A nanobody against an RcnB family protein, mutant by mutant

A tryptophan in a surface loop, with tyrosines and phenylalanines nearby, was the landmark of the site on our target, an RcnB family protein. Facing it was a nanobody. The structures and binding effects I will describe may be plausible, but all were computed and none was measured.

The target sequence: MSRVFRETRRDMTVRDRWNSDWRNDRRYDWRRYRDYNRSLFYLGSYYDPFGYGYNRFQIGWSLWPSYYGQNYWINDPWQYRLPPAYGPYRWVRYWDDALLVNVYTGEVVDVLYSFFW

The starting nanobody: QVQLQESGGGLVQAGGSLRLSCAASGRTSSLKVMGWFRKAPGKEREFVAAIPLRGDSTYYADSVKGRFAFSRDNAKNTVYLQMNSLKPEDTAVYYCVATRNPFNIGVSENHYDYWGQGTQVTVSS

Structure prediction before any mutation:
Amino acid sequence: MSRVFRETRRDMTVRDRWNSDWRNDRRYDWRRYRDYNRSLFYLGSYYDPFGYGYNRFQIGWSLWPSYYGQNYWINDPWQYRLPPAYGPYRWVRYWDDALLVNVYTGEVVDVLYSFFW
Amino acid sequence: QVQLQESGGGLVQAGGSLRLSCAASGRTSSLKVMGWFRKAPGKEREFVAAIPLRGDSTYYADSVKGRFAFSRDNAKNTVYLQMNSLKPEDTAVYYCVATRNPFNIGVSENHYDYWGQGTQVTVSS
């Protein structure tokens, strides 16, 4: 097979924008899953790339690229019952939060506060 | 109080280069990010680039990526915008900007606390 299967890149128009509908999908009931799997959500110390403390990042912010460097990626979102990130999006750790970030623009398009311990 | 002074603007032919400088003075220890906006006639102010004063990140507007390079000299409280492969559409007044907010790049002009007087860049065809 000469082709590598990969997730289809999508045009980032209105119809391809990320939305929060996954939160109603029973496959991604992370709150219940976390209650039964508490030790999995302990990630250990977080080190801010600029040496700053926590700030509550908001949807619509454009982050510095250092905040979504590969060291901060959640490589297997399913491990935490998060939906797969597709196209330009990647789930990243920020302190105890999980952020969904567009890695081409830095835009935060979804956020789960206090997701980890 | 923080004052920002731009320099290095001027007239250049298309395809040419200019290097803008912005020196910060006053109470500069609170600054976390510096950047550039530009205003062309008949257009709104447009974000060009931003650089945090720590780390190695730099963020560019899509219209200037690959042509402009932003750097800083923290010892001199000065940032530099090297503008290469200039096009007539780059003609504008370029404003140095700064903010105390280190977290959000802030491509909106409302995120920046301090603004310079501006320097004219004119690119002839």

I number residues sequentially along each chain, not by an antibody scheme. That tryptophan was the target's Trp64, and at the start the binder's Val33, Pro52 and Ile105, from the binding loops CDR1, CDR2 and CDR3 respectively, gathered around it. A script made each mutant from the best design so far, which I call the template.

The first mutant changed leucine 31 to threonine in CDR1, and predicted affinity increased. Neither residue had a lasting contact with the target, so the effect was probably indirect. Elsewhere, the binder's Asn101 and Phe103 came to rest against target Trp61, and Phe103 also reached target Tyr67, while CDR2 gave up contacts with target Phe50 and Ser66. This became the template.

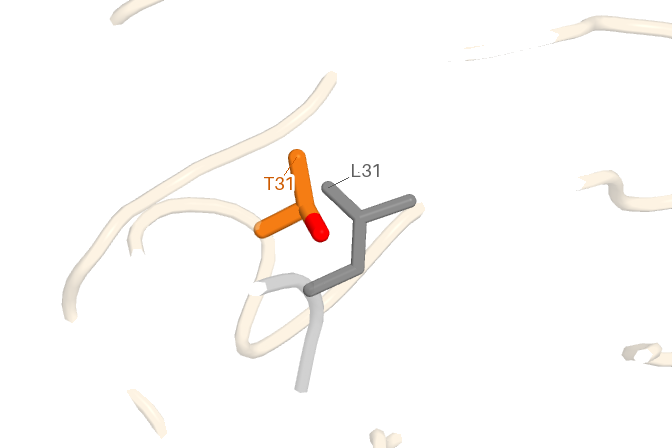
Leucine 31 to threonine, old side chain in gray and new in orange, with no target residue (blue in other close-ups) near enough to draw. Only one of the repeated predictions is pictured each time, with dashes for its possible hydrogen bonds; a bond that most other predictions lack is treated as absent in the text.

Next came valine 33 to threonine in CDR1 with valine 107 to arginine in CDR3, a pair that outperformed the template in silico. Thr33 only grazed target Trp64, where valine had packed. Val107 had made no consistent contact, whereas arginine hydrogen-bonded to target Ser62 and the backbone of target Thr105. Its longer reach may have helped, though the mutations were not tested separately. Both were carried forward.

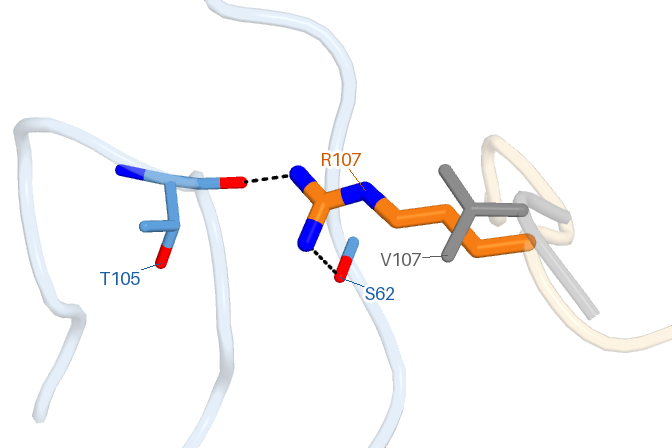
Valine 107 to arginine, with target Ser62 and Thr105.

Changing isoleucine 105 to proline and arginine 107 to threonine, both in CDR3, decreased predicted affinity sharply. The mutant could not be placed reliably on the target. Ile105 had lain against target Ser62, Leu63 and Trp64, with a backbone-to-backbone hydrogen bond to Ser62. Proline lacks an amide hydrogen and constrains the chain, so it may have disrupted that pairing, while threonine may have been too short to replace arginine's hydrogen bonds.

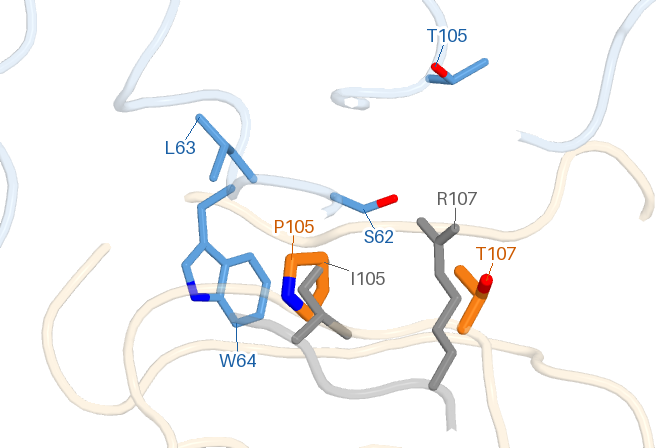
Isoleucine 105 to proline and arginine 107 to threonine, with target Ser62, Leu63, Trp64 and Thr105.

Threonine 33 to aspartate in CDR1, together with serine 57 to phenylalanine in CDR2, greatly underperformed in silico. No trustworthy binding arrangement emerged. Ser57 had rested on target Trp64 and Thr33 had been close by, so either a negative charge or a bulky ring beside that indole could have been responsible.

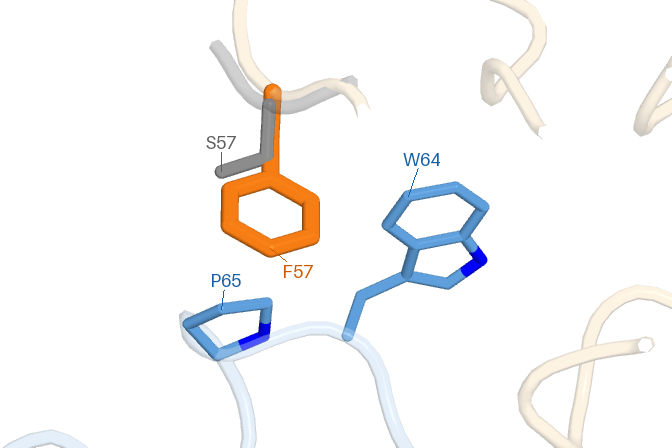
Serine 57 to phenylalanine, overlaid on the template's pose, with target Trp64 and Pro65.

With serine 57 to tyrosine alone, predicted affinity decreased. Tyrosine kept the contact with target Trp64 and added target Pro65, but the binder's Arg54 lost its packing against target Tyr52. Perhaps accommodating the ring shifted CDR2. Touching more of the target locally did not make a better design, and serine stayed.

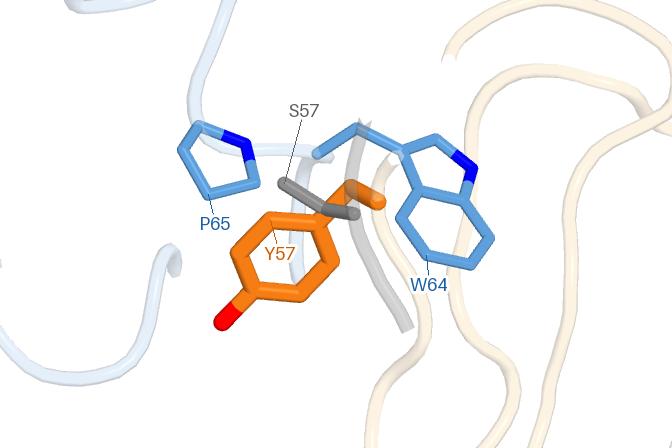
Serine 57 to tyrosine, with target Trp64 and Pro65.

Isoleucine 51 to leucine, in CDR2, left predicted affinity essentially unchanged. Both of these similar side chains merely brushed target Trp64, and new packing of the binder's Tyr59 on that ring brought no evident benefit. The template kept isoleucine.

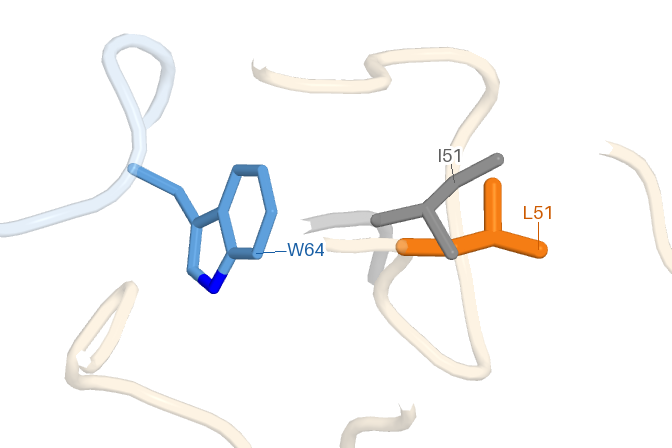
Isoleucine 51 to leucine, with target Trp64.

Another mutant combined serine 57 to tyrosine with isoleucine 105 to tyrosine, and it underperformed in silico by a wide margin. Its position on the target was uncertain. Both original residues had touched target Trp64. Since Tyr57 alone had cost less, the extra damage probably came from Tyr105, by itself or through crowding two new rings around the tryptophan.

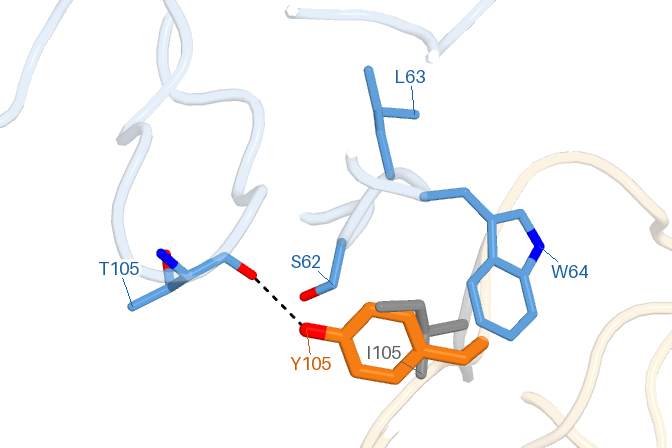
Isoleucine 105 to tyrosine, with target Ser62, Leu63, Trp64 and Thr105.

Arginine 54 to lysine in CDR2, paired with isoleucine 105 to arginine, brought a large decrease in predicted affinity. There was no dependable model of the complex. Arg54 had hydrogen-bonded to the backbone of target Phe50 and leaned on both that residue and target Tyr52. Lysine preserved the charge but not the flat guanidinium group, while Arg105 put a long, charged chain where a compact hydrophobic one had fitted. Either could have hurt.

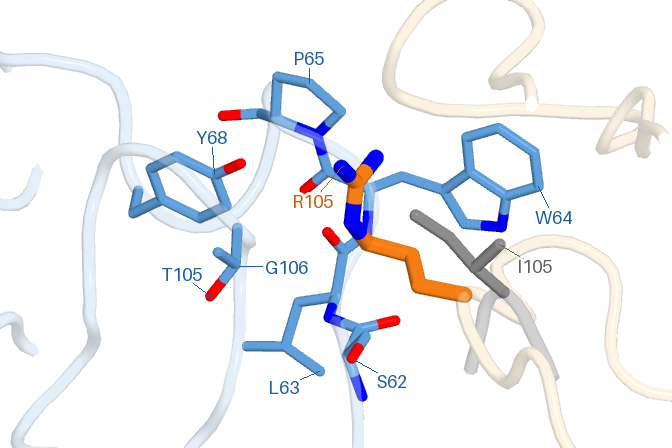
Isoleucine 105 to arginine, overlaid on the template's pose, with target residues including Ser62, Leu63 and Trp64.

When the mutation was asparagine 104 to glycine, in CDR3, predicted affinity decreased steeply. Asparagine had packed against target Trp61 and hydrogen-bonded to the backbone of target Ser62, and without it the nanobody found no convincing placement. This single mutation suggested that the side chain helped anchor the loop, although glycine's flexibility may have added to the loss.

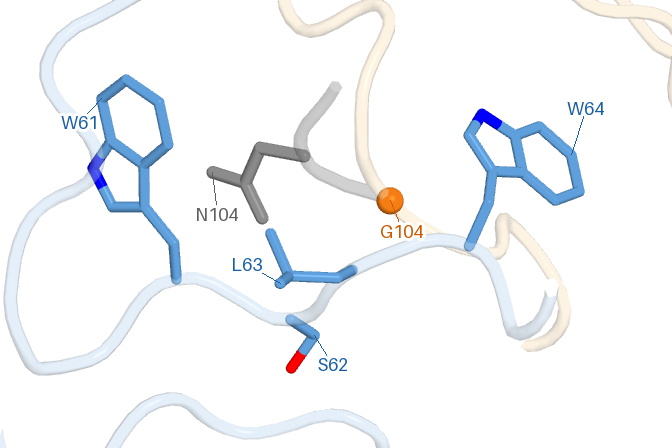
Asparagine 104 to glycine, with target Trp61, Ser62, Leu63 and Trp64.

In CDR2, proline 52 to phenylalanine plus tyrosine 59 to methionine severely underperformed in silico. Pro52 had sat against target Trp64, which Tyr59 only skimmed. A large ring at 52 might have crowded the tryptophan, but the complex was too uncertain to show this, and the methionine could not be ruled out.

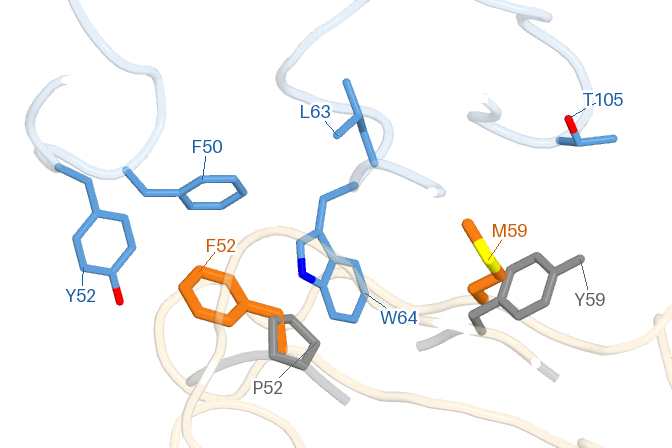
Proline 52 to phenylalanine and tyrosine 59 to methionine, with target residues including Phe50, Tyr52 and Trp64.

Aspartate 56 to glutamate in CDR2 was tried with isoleucine 105 to phenylalanine in CDR3, and predicted affinity decreased greatly. Where this mutant sat on the target remained unclear. Asp56 had made no regular contact, whereas Ile105 had engaged target Ser62, Leu63 and Trp64, making the phenylalanine the likelier cause. Neither mutation was kept.

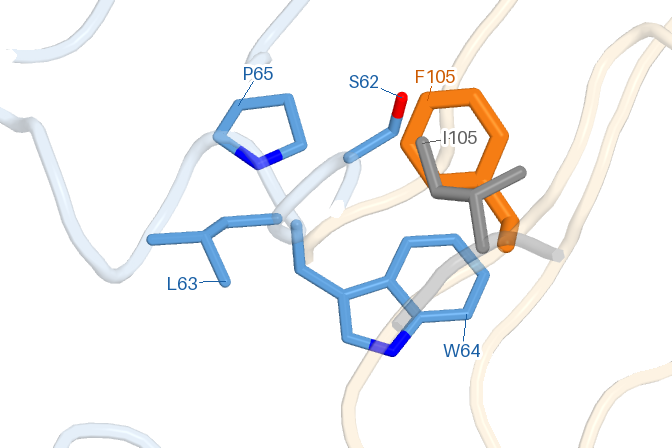
Isoleucine 105 to phenylalanine, with target Ser62, Leu63, Trp64 and Pro65.

Proline 52 to asparagine, in CDR2, increased predicted affinity. Asparagine lay against target Trp64 as proline had, and the binder's Arg54 lost its contact with target Tyr52, so the contacts did not explain the gain. Releasing proline's constraint on the backbone without adding much bulk was one possibility. Asn52 joined Thr31, Thr33 and Arg107 in the template.

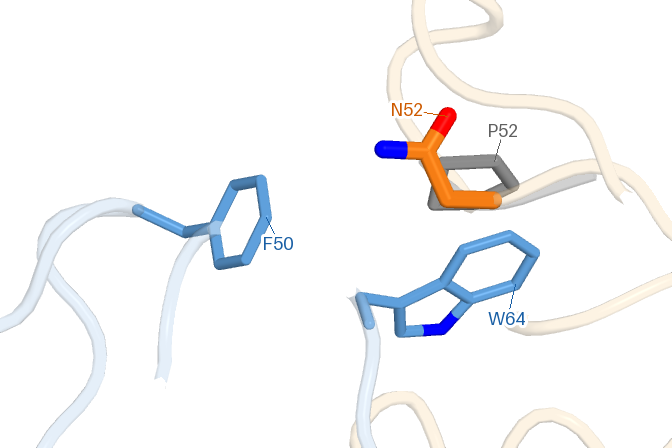
Proline 52 to asparagine, with target Phe50 and Trp64.

On that template, isoleucine 105 to phenylalanine by itself underperformed heavily in silico. The backbone hydrogen bond to target Ser62 survived, as did packing on Ser62 and Trp64, but contact with target Leu63 disappeared. The binder's Thr33 gained contact with target Trp64, and its Asn101 lost target Trp61. Hydrophobicity alone was apparently insufficient, and isoleucine's branched shape seemed to matter.

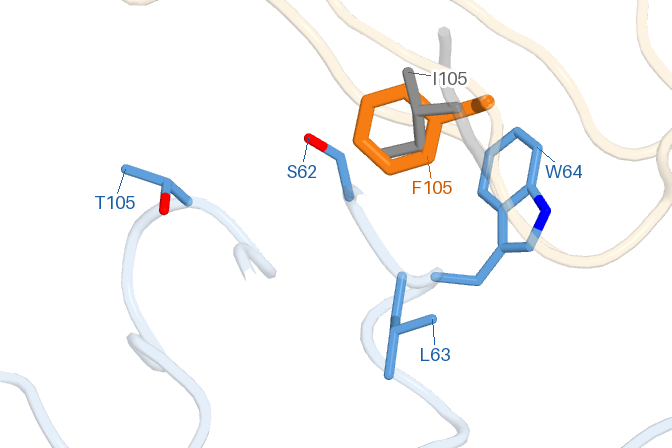
Isoleucine 105 to phenylalanine, with target Ser62, Leu63, Trp64 and Thr105.

With asparagine 52 to leucine and arginine 107 to leucine, predicted affinity increased. Leu52 touched target Phe50 as well as Trp64, plausibly a good setting for a medium-sized hydrophobic chain. Leu107 packed against target Ser62 in place of arginine's hydrogen bond. The binder's Arg54 regained target Tyr52, while Asn101 left target Trp61. Neither leucine could be credited alone, and both were kept.

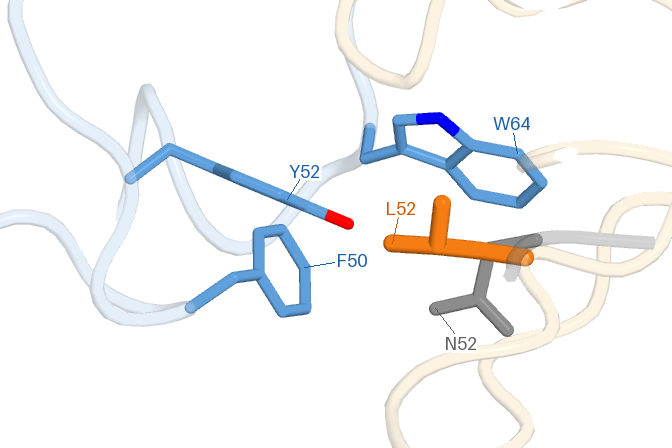
Asparagine 52 to leucine, with target Phe50, Tyr52 and Trp64.

Asparagine 104 to alanine with leucine 107 to arginine strongly underperformed in silico. Alanine still touched target Trp61 but lost the hydrogen bond to the backbone of target Ser62, and the binder's Ile105 stopped packing on that serine. New hydrogen bonds from Arg107 to the backbone of target Thr105 and between the backbones of Phe103 and target Trp64 did not compensate. Because earlier templates had tolerated Arg107, losing the asparagine was the likelier cause.

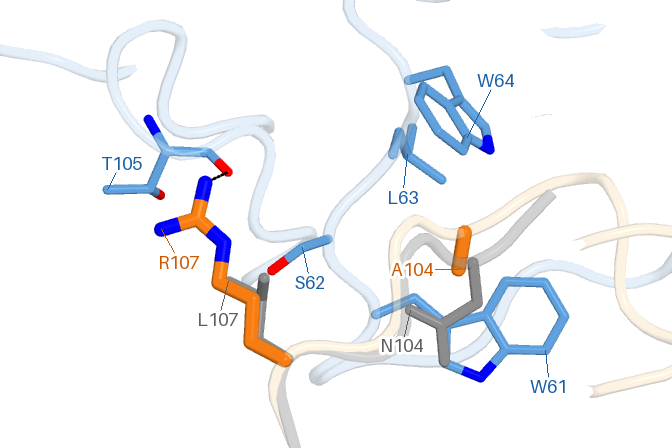
Asparagine 104 to alanine and leucine 107 to arginine, with target residues including Trp61, Ser62 and Thr105.

The best design overall carried leucine 31 to threonine, valine 33 to threonine, proline 52 to leucine and valine 107 to leucine. It far outperformed the starting nanobody in silico, with a confidently predicted interface.

Its sequence: QVQLQESGGGLVQAGGSLRLSCAASGRTSSTKTMGWFRKAPGKEREFVAAILLRGDSTYYADSVKGRFAFSRDNAKNTVYLQMNSLKPEDTAVYYCVATRNPFNIGLSENHYDYWGQGTQVTVSS

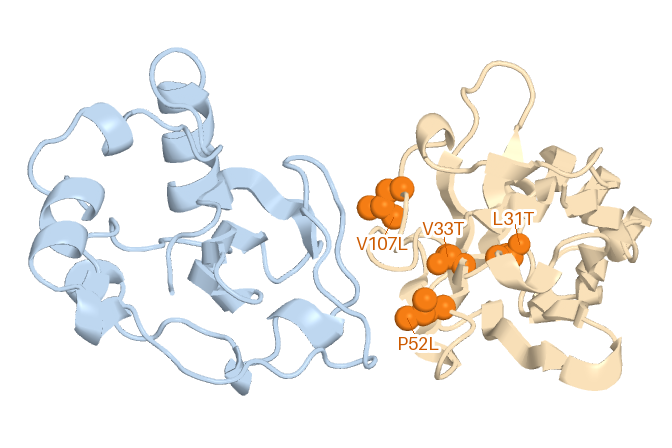
The final complex, target in pale blue and binder in pale orange, with side chains that differ from the start as orange spheres.

So what did this target want? The predictions favored a CDR3 fitted along the target loop from Trp61 to Trp64. The binder's Pro102 met target Tyr52 and Trp64, Phe103 lay among the target's aromatic rings, Asn104 hydrogen-bonded to the backbone of target Ser62, and Ile105 combined backbone pairing with compact hydrophobic packing. In CDR2 they favored leucine at 52, spanning target Phe50 and Trp64 and introduced together with Leu107 in CDR3, while retaining arginine at 54 and a small serine at 57. They argued against shortening Asn104, replacing Ile105 with the aromatic, charged or proline residues tried, and adding rings beside target Trp64 at binder position 57 or, less certainly, 52.